Scientist: The target is a DUF304 domain-containing protein from Myxococcota, possibly just one domain of it, and the binder is a 90-residue helical minibinder.

The target sequence is: MTQRDLTVTDPVLAASNGGLFKSKRRMAPGRFELTATRIIYYQRSSFWMAFGALGMLLSRLTAGKRALELDLTQIAAIARGKYGFNKNILDVTMRDGVAHRITIERYDDFTTRLRAELARHASLIEDGEQRWKVSA

The starting binder is: SDDDDSIESYIKRAIEASKIAAEISKKMIKELLKSKGENFSEENAKKIWDKYAKEAKKKLKKLLSDEDVELVLNWLKNMYIFVYEDLKDQ

Structure prediction before any mutation:
């Protein structure tokens, strides 16, 4: 049995609309789901994003695609970020140094559950206001 | 109703909703630009957003499901924040 088969059946523990920053000023809207093992990002079709609000609405006619999976065991740190007045920003640093900046509209609920799931397998050390290191 | 039954009805409502979003975006950005002379701050930018988000929500609920209103509002918010940050950096 492959690892992929096991992750397909994992229950969703928290979910939120949000987006993945592709650069300093470009964010790809989508949906995030948290399982016991992963943060999964479903990106809305990029074809429709060129058409603004109309494109966002028309993207509902297509299935979102799983575009990013973050293994919870490979997360080295999480922190609350800020972009303008938007404080619903989660910065995730992977153990290999790769960083992801995401928006999570239901920030408090999602990140409270995320910290709980990380703590099941690692020690969380608060390293500042709304910042945690995740020890192996 | 016909929005439950056809993709064409959904597309028509989406076009109308996008016109509403564009109109509100223009008013909101105009007010933000006026604020550069005196009240330009993150706090004031958020107050402007809160006002126009309420207007957008009220108008869009007539055309869209609650989930689709959230999608349009999130698009408006992100576009507005990008404009604010661009103006701040100037």
């Amino acid at each position: 049995m492959t690892q992929r088969d096991l992750t397909v059946t994992d229950p969703v523990l928290a979910a939120s609309n949000g987006g993945l920053f592709k650069s300093k000023r470009r964010m790809a809207p989508g949906r995030f789901e948290l399982t016991a093992t992963r943060i999964i990002y479903y990106q809305r079709s990029s074809f429709w994003m060129a058409f603004g609000a109309l494109g966002m609405l028309l993207s509902r006619l297509t299935a979102g695609k799983r575009a990013l999976e973050l293994d919870l065991t490979q997360i080295a740190a999480i922190a609350r970020g800020k972009y303008g007045f938007n404080k619903n920003i989660l910065d995730v640093t992977m153990r290999d140094g790769v960083a992801h900046r995401i928006t999570i509209e239901r920030y408090d609920d999602f990140t409270t559950r995320l910290r709980a799931e990380l703590a099941r397998h690692a020690s969380l050390i608060e390293d500042g206001e709304q910042r945690w290191k995740v020890s192996a | 109703s016909d929005d439950d039954d056809s993709i064409e009805s959904y597309i028509k409502r989406a076009i109308e909703a996008s016109k509403i979003a564009a109109e509100i975006s223009k008013k909101m950005i105009k007010e933000l630009l006026k604020s550069k002379g005196e009240n330009f701050s993150e706090e004031n930018a958020k107050k402007i957003w809160d006002k126009y988000a309420k207007e957008a929500k009220k108008k869009l609920k007539k055309l869209l499901s609650d989930e689709d209103v959230e999608l349009v509002l999130n698009w408006l918010k992100n576009m507005y924040i990008f404009v604010y940050e661009d103006l701040k950096d100037q």

What does the site look like?

Colleague: The target offers a largely hydrophobic helix bearing Ala53, Leu54, Met56, Leu57 and Leu61, and a loop running from Lys82 through Tyr83 and Phe85 to Asn86. Several arginines and Glu105 also border the site. All the structures and binding outcomes here are computational estimates, and none has been measured. Each variant is compared with the parent, the best design up to that point.

Scientist: What does Ile81Leu do, in the binder's third helix?

Colleague: It is predicted to be neutral. Leucine rests against the target's Tyr83, Phe85 and Asn86 just as isoleucine does, so this spot seems to accept either branching pattern. The parent keeps isoleucine.

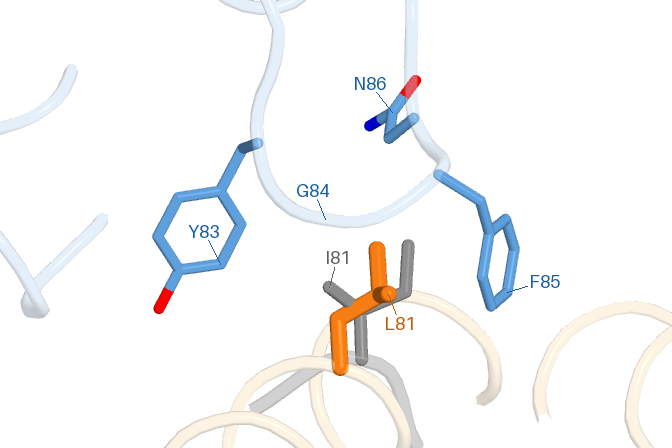
Ile81Leu beside target Tyr83, Gly84, Phe85 and Asn86, with the old side chain gray, the new one orange and target residues blue. Each close-up shows one of several predicted models, with close polar atoms joined by dashes; only those that persist from model to model count as bonds in the text.

Scientist: And Trp49Val, in the second helix?

Colleague: The predicted effect is negative. The parent's tryptophan lies against target Phe85, while the variant cannot be placed on the target reliably. Valine may be too small to replace that broad aromatic surface, though there are no dependable new contacts to confirm it.

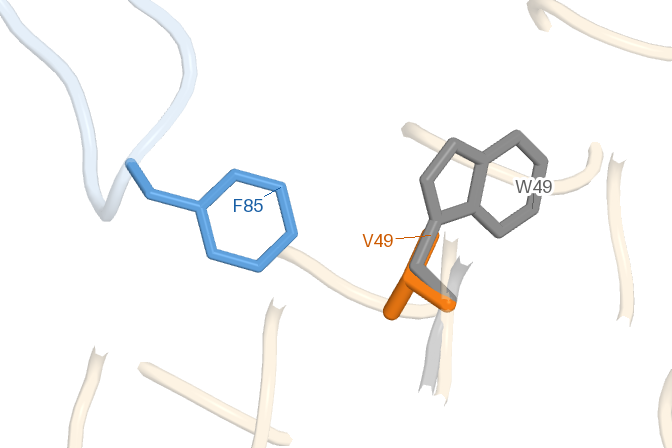
Trp49Val with the target's Phe85.

Scientist: How does Ile7Val fare, in the first helix?

Colleague: No real change is predicted. Both side chains only graze target Leu61, so losing a methyl group presumably costs little. Isoleucine stays.

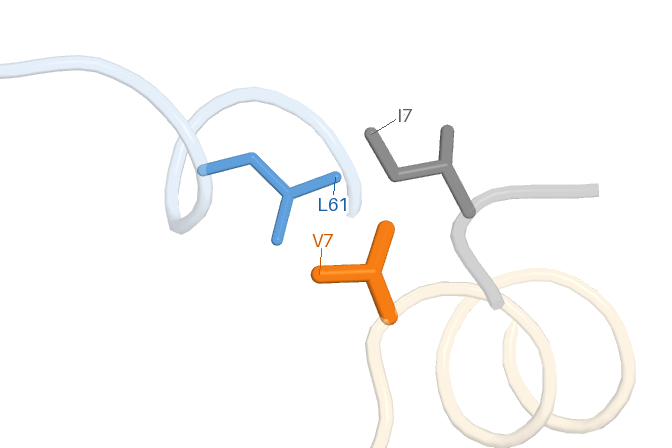
Ile7Val near the target's Leu61.

Scientist: What about Ile81Tyr?

Colleague: That is predicted to be deleterious. Where isoleucine sits against target Tyr83, Phe85 and Asn86, tyrosine yields no trustworthy binding arrangement. Since leucine is tolerated, I would infer that the space suits a medium aliphatic side chain, and that a larger ring with a hydroxyl fits poorly.

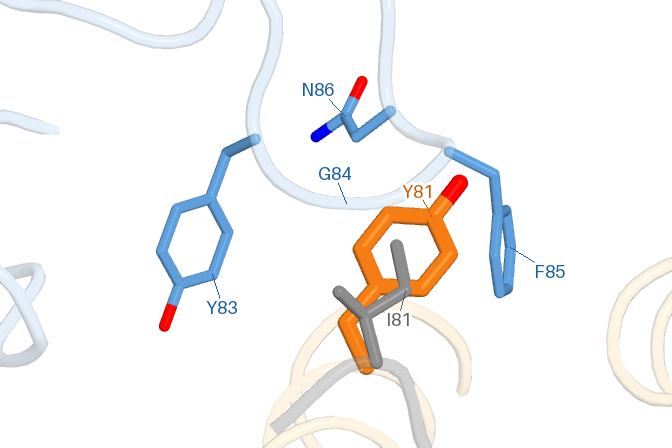
Ile81Tyr with target Tyr83, Gly84, Phe85 and Asn86.

Scientist: What happens with Glu85Gln, toward the end of the third helix?

Colleague: The predicted effect is neutral. Glutamine leans on target Tyr83 as glutamate does, which suggests that the charge matters little to this contact. The mutation is not kept.

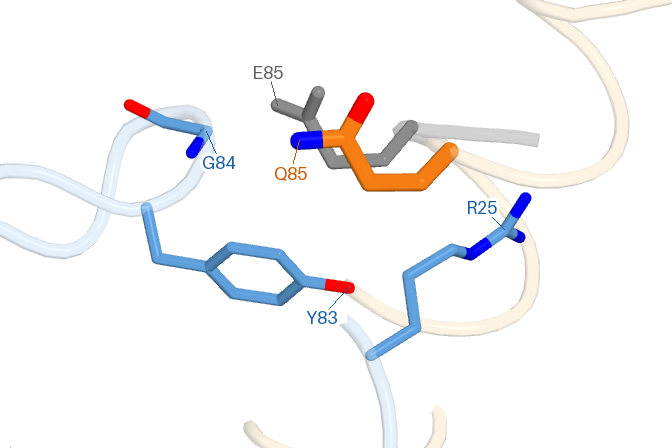
Glu85Gln alongside target Arg25, Tyr83 and Gly84.

Scientist: And Ile15Met, in the first helix?

Colleague: It is predicted to make little difference. The longer, more flexible methionine meets the same target residue, Leu54, and does not replace isoleucine in the parent.

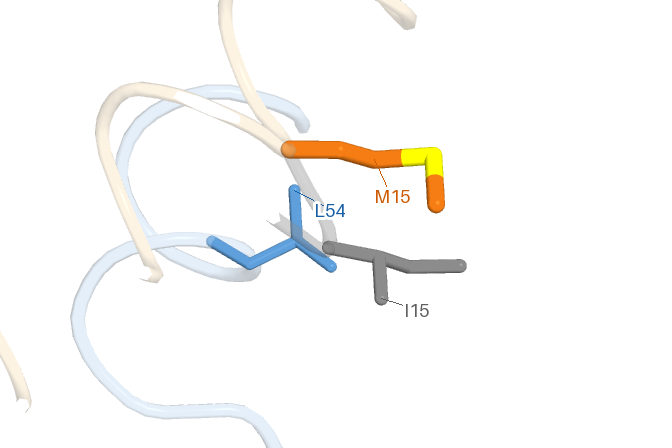
Ile15Met with the target's Leu54.

Scientist: What about Ile15Leu?

Colleague: This too is predicted to be neutral and is left behind. Leucine preserves the contact with target Leu54, which apparently accepts several hydrophobic partners of similar size.

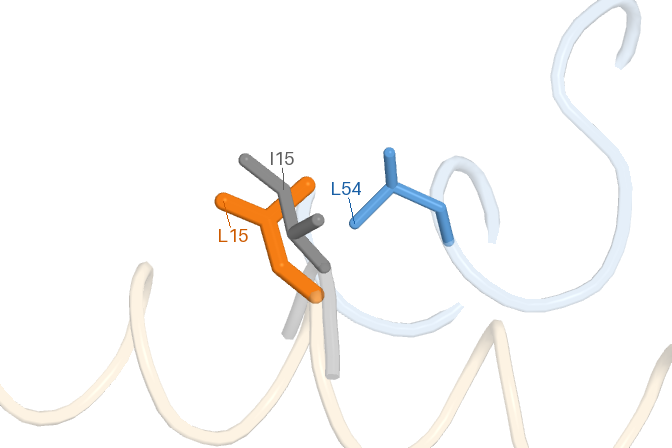
Ile15Leu next to the target's Leu54.

Scientist: How does Ile11Phe do, one turn earlier?

Colleague: The predicted outcome is essentially unchanged. Isoleucine only brushes target Leu58 and Leu61, whereas phenylalanine makes fuller contact with Leu58. An added contact need not mean a better design, and the parent remains the starting binder.

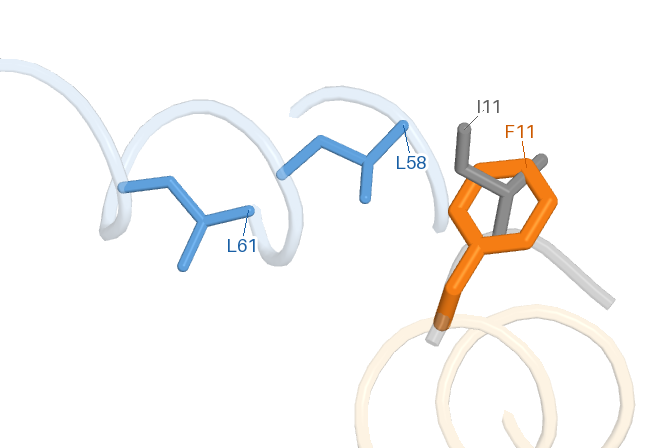
Ile11Phe with target Leu58 and Leu61.

Scientist: What comes of Trp75Tyr/Tyr80Phe, both in the third helix?

Colleague: The predicted effect is positive, and this variant becomes the parent. Binder Tyr75 covers target Gly52, Ala53 and Met56 as tryptophan does, and binder Phe80 keeps the contact with target Phe85. Nearby, binder Asn74 and Asn78 gain hydrogen bonds to target Glu105 and Asn86, respectively. Binder Glu70, however, loses its hydrogen bond to target Asn17 and lies close to the similarly charged Glu105. The smaller side chains may let the helix settle differently, but neither mutation can be credited alone.

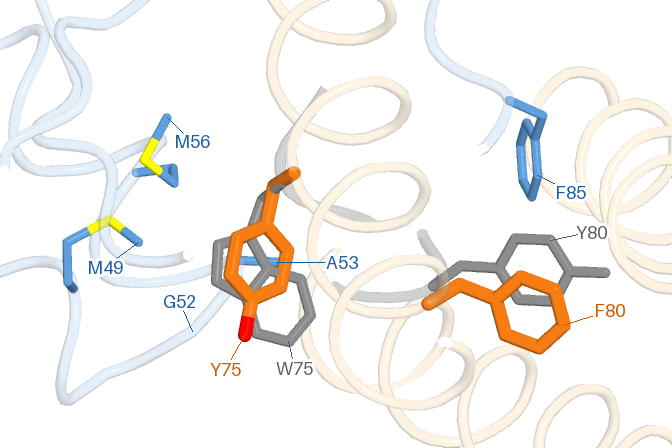
Trp75Tyr/Tyr80Phe with target Met49, Gly52, Ala53, Met56 and Phe85.

Scientist: And Glu70Leu, earlier in that helix?

Colleague: It is predicted to be strongly beneficial and is carried forward. The glutamate presses against target Glu105, negative charge beside negative charge, while leucine lies against target Arg106, whose long side chain offers some nonpolar surface. Relief of that repulsion is a plausible reason. The gain comes despite the loss of a salt bridge between binder Glu67 and target Arg60, and of binder Asn74's hydrogen bond to Glu105.

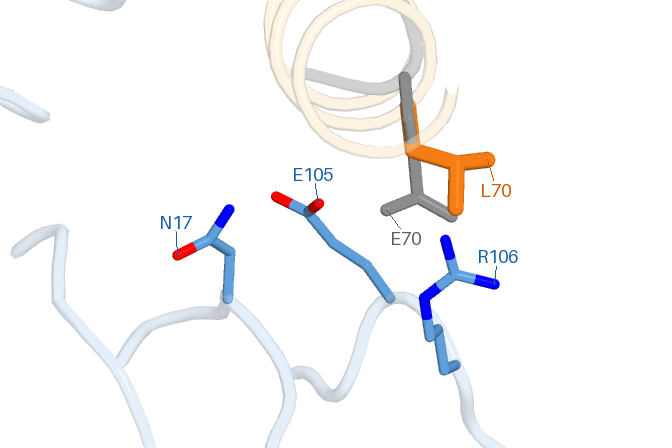
Glu70Leu among target Asn17, Glu105 and Arg106.

Scientist: What does Lys77Glu/Asn78Ile do?

Colleague: The pair has a negative predicted effect and is dropped. Binder Glu77 retains lysine's contacts with target Phe85 and Asn86 and adds a hydrogen bond to Asn86. But binder Asn78 touches target Met27 and Tyr83 and has its own hydrogen bond to Asn86, whereas isoleucine hardly reaches the target. Losing asparagine's fit may be the cost, although the charge reversal could also contribute.

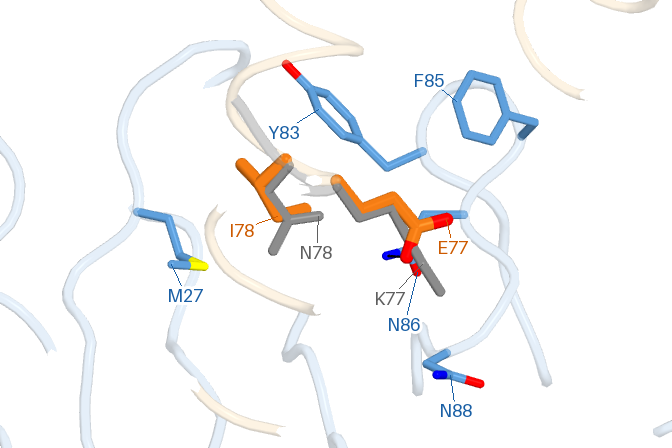
Lys77Glu/Asn78Ile with target Met27, Tyr83, Phe85, Asn86 and Asn88.

Scientist: How about Phe82Leu, a turn further along?

Colleague: That is predicted to be neutral. Leucine lies against target Arg25 as phenylalanine does, so an aromatic ring seems unnecessary here. The parent keeps phenylalanine.

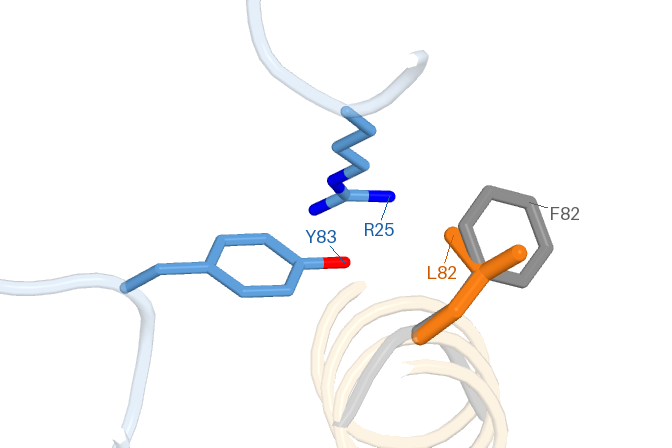
Phe82Leu beside target Arg25 and Tyr83.

Scientist: What about Glu42Arg/Glu67Lys, in the second and third helices?

Colleague: It is predicted to be strongly deleterious. Binder Arg42 still touches target Gly84 and Phe85, but gives up glutamate's salt bridge to target Lys82. Binder Lys67 loses a hydrogen bond to target Asn17 and a salt bridge to Arg31, and ends up near the positive Arg60. Both mutations bring positive charge to basic parts of the target, which probably explains the decline, though their shares cannot be separated.

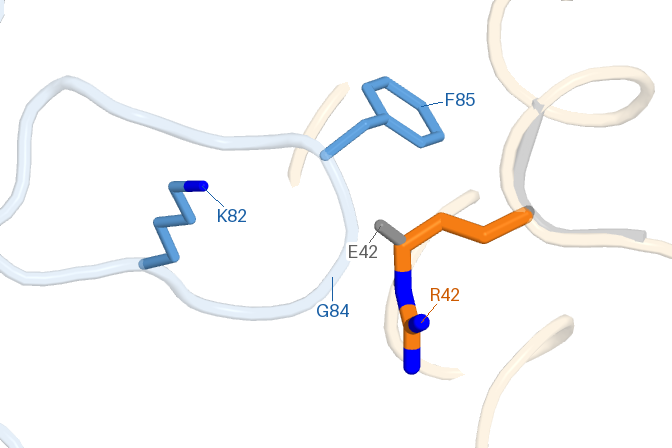
The Glu42Arg mutation with target Lys82, Gly84 and Phe85.

Scientist: And Glu85Phe?

Colleague: Here the predicted effect is positive, giving a new parent. In the preceding parent, glutamate only skims target Arg25 and Gly84, while phenylalanine rests against both and against Tyr83. Glutamine at this position is neutral, albeit in an earlier parent, so the benefit likely comes from the ring's broad surface more than from removing the charge.

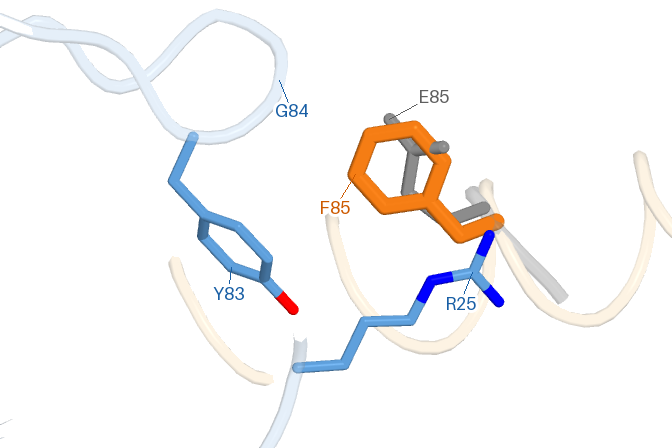
Glu85Phe with target Arg25, Tyr83 and Gly84.

Scientist: What is the outcome for Leu70Asp/Asn78Phe?

Colleague: The combination is predicted to be deleterious and is not kept. Binder Leu70 now contacts target Glu105 and Arg106, but aspartate scarcely touches Glu105 and restores a negative charge nearby. Binder Glu67 also loses a salt bridge to Arg106. Binder Phe78 reaches target Phe21, Met27, Met49 and Tyr83, yet forfeits asparagine's hydrogen bond to Asn86. Either mutation could be responsible, and the wider hydrophobic contact does not rescue the pair.

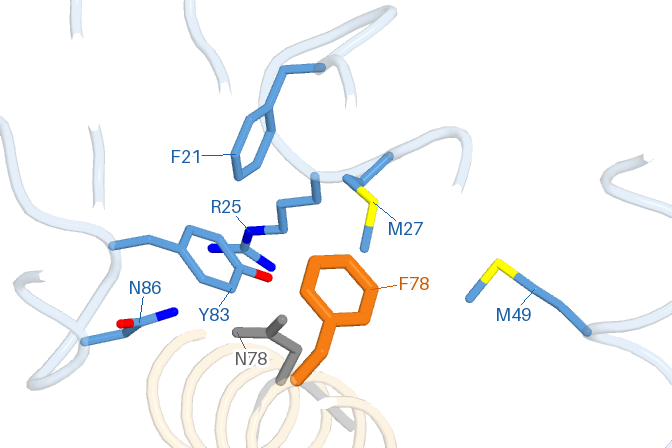
The Asn78Phe mutation amid target Phe21, Arg25, Met27, Met49, Tyr83 and Asn86.

Scientist: How does Ala14Leu fare, in the first helix?

Colleague: Its predicted effect is neutral, so alanine stays. Both residues touch target Leu57, but with leucine present, binder Tyr10 loses its contact with Leu57 and its hydrogen bond to that residue's backbone. The extra bulk may simply trade one contact for another.

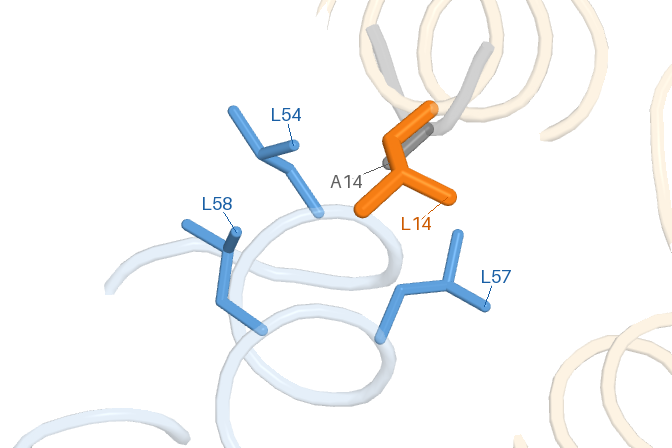
Ala14Leu with target Leu54, Leu57 and Leu58.

Scientist: And Asp89Ala, near the binder's C-terminus?

Colleague: It is predicted to be neutral as well, and is not adopted. Aspartate forms a salt bridge with target Arg25, while alanine has no lasting contact with the target. A charge pair at the end of a helix may be too exposed to water to contribute much.

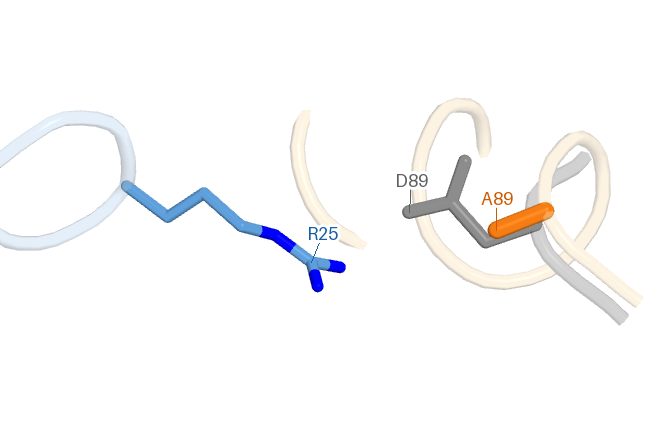
Asp89Ala near the target's Arg25.

Scientist: Which design comes out best overall?

Colleague: The one carrying Glu70Leu/Trp75Tyr/Tyr80Phe/Glu85Phe, all in the third helix. It is predicted to be far better than the starting binder, and its interface is modelled with confidence.

Its sequence is: SDDDDSIESYIKRAIEASKIAAEISKKMIKELLKSKGENFSEENAKKIWDKYAKEAKKKLKKLLSDEDVLLVLNYLKNMFIFVYFDLKDQ

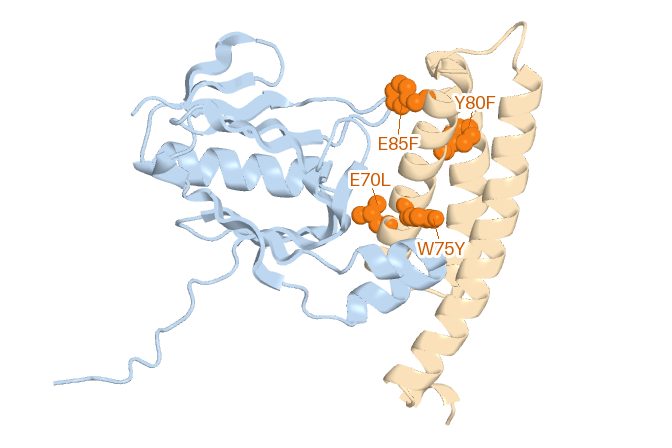
The final complex, with the target pale blue, the binder pale orange and the side chains that differ from the start as orange spheres.

Scientist: So what does this target want from a binder?

Colleague: The predictions favor hydrophobic cover over two patches. On the target's helix, binder Tyr10, Ala14, Ile15, Leu71 and Val72 gather around Leu54 and Leu57, while Tyr75 covers Gly52, Ala53 and Met56. On the target's loop, binder Trp49, Phe80 and Ile81 surround Phe85, and the binder's own Phe85 meets Tyr83 and Arg25. The preferred side chains are a large aromatic at binder position 49, a medium aliphatic at 81 and phenylalanine at 85, with tyrosine at 75 and phenylalanine at 80 supported as a pair.

Around those patches, the predictions favor leucine at binder position 70, beside target Glu105 and Arg106, and acids at 42 and 67, facing target lysine and arginines. Asparagine at 78 also looks worth keeping for its hydrogen bond to target Asn86, though the evidence for 42, 67 and 78 comes only from paired mutations. Binder positions 7, 11, 14, 15, 82 and 89 tolerate the substitutions tried. The changes to avoid, by these predictions, are an acid at 70, positive charges at 42 and 67 together, shrinking 49 to valine and enlarging 81 to tyrosine.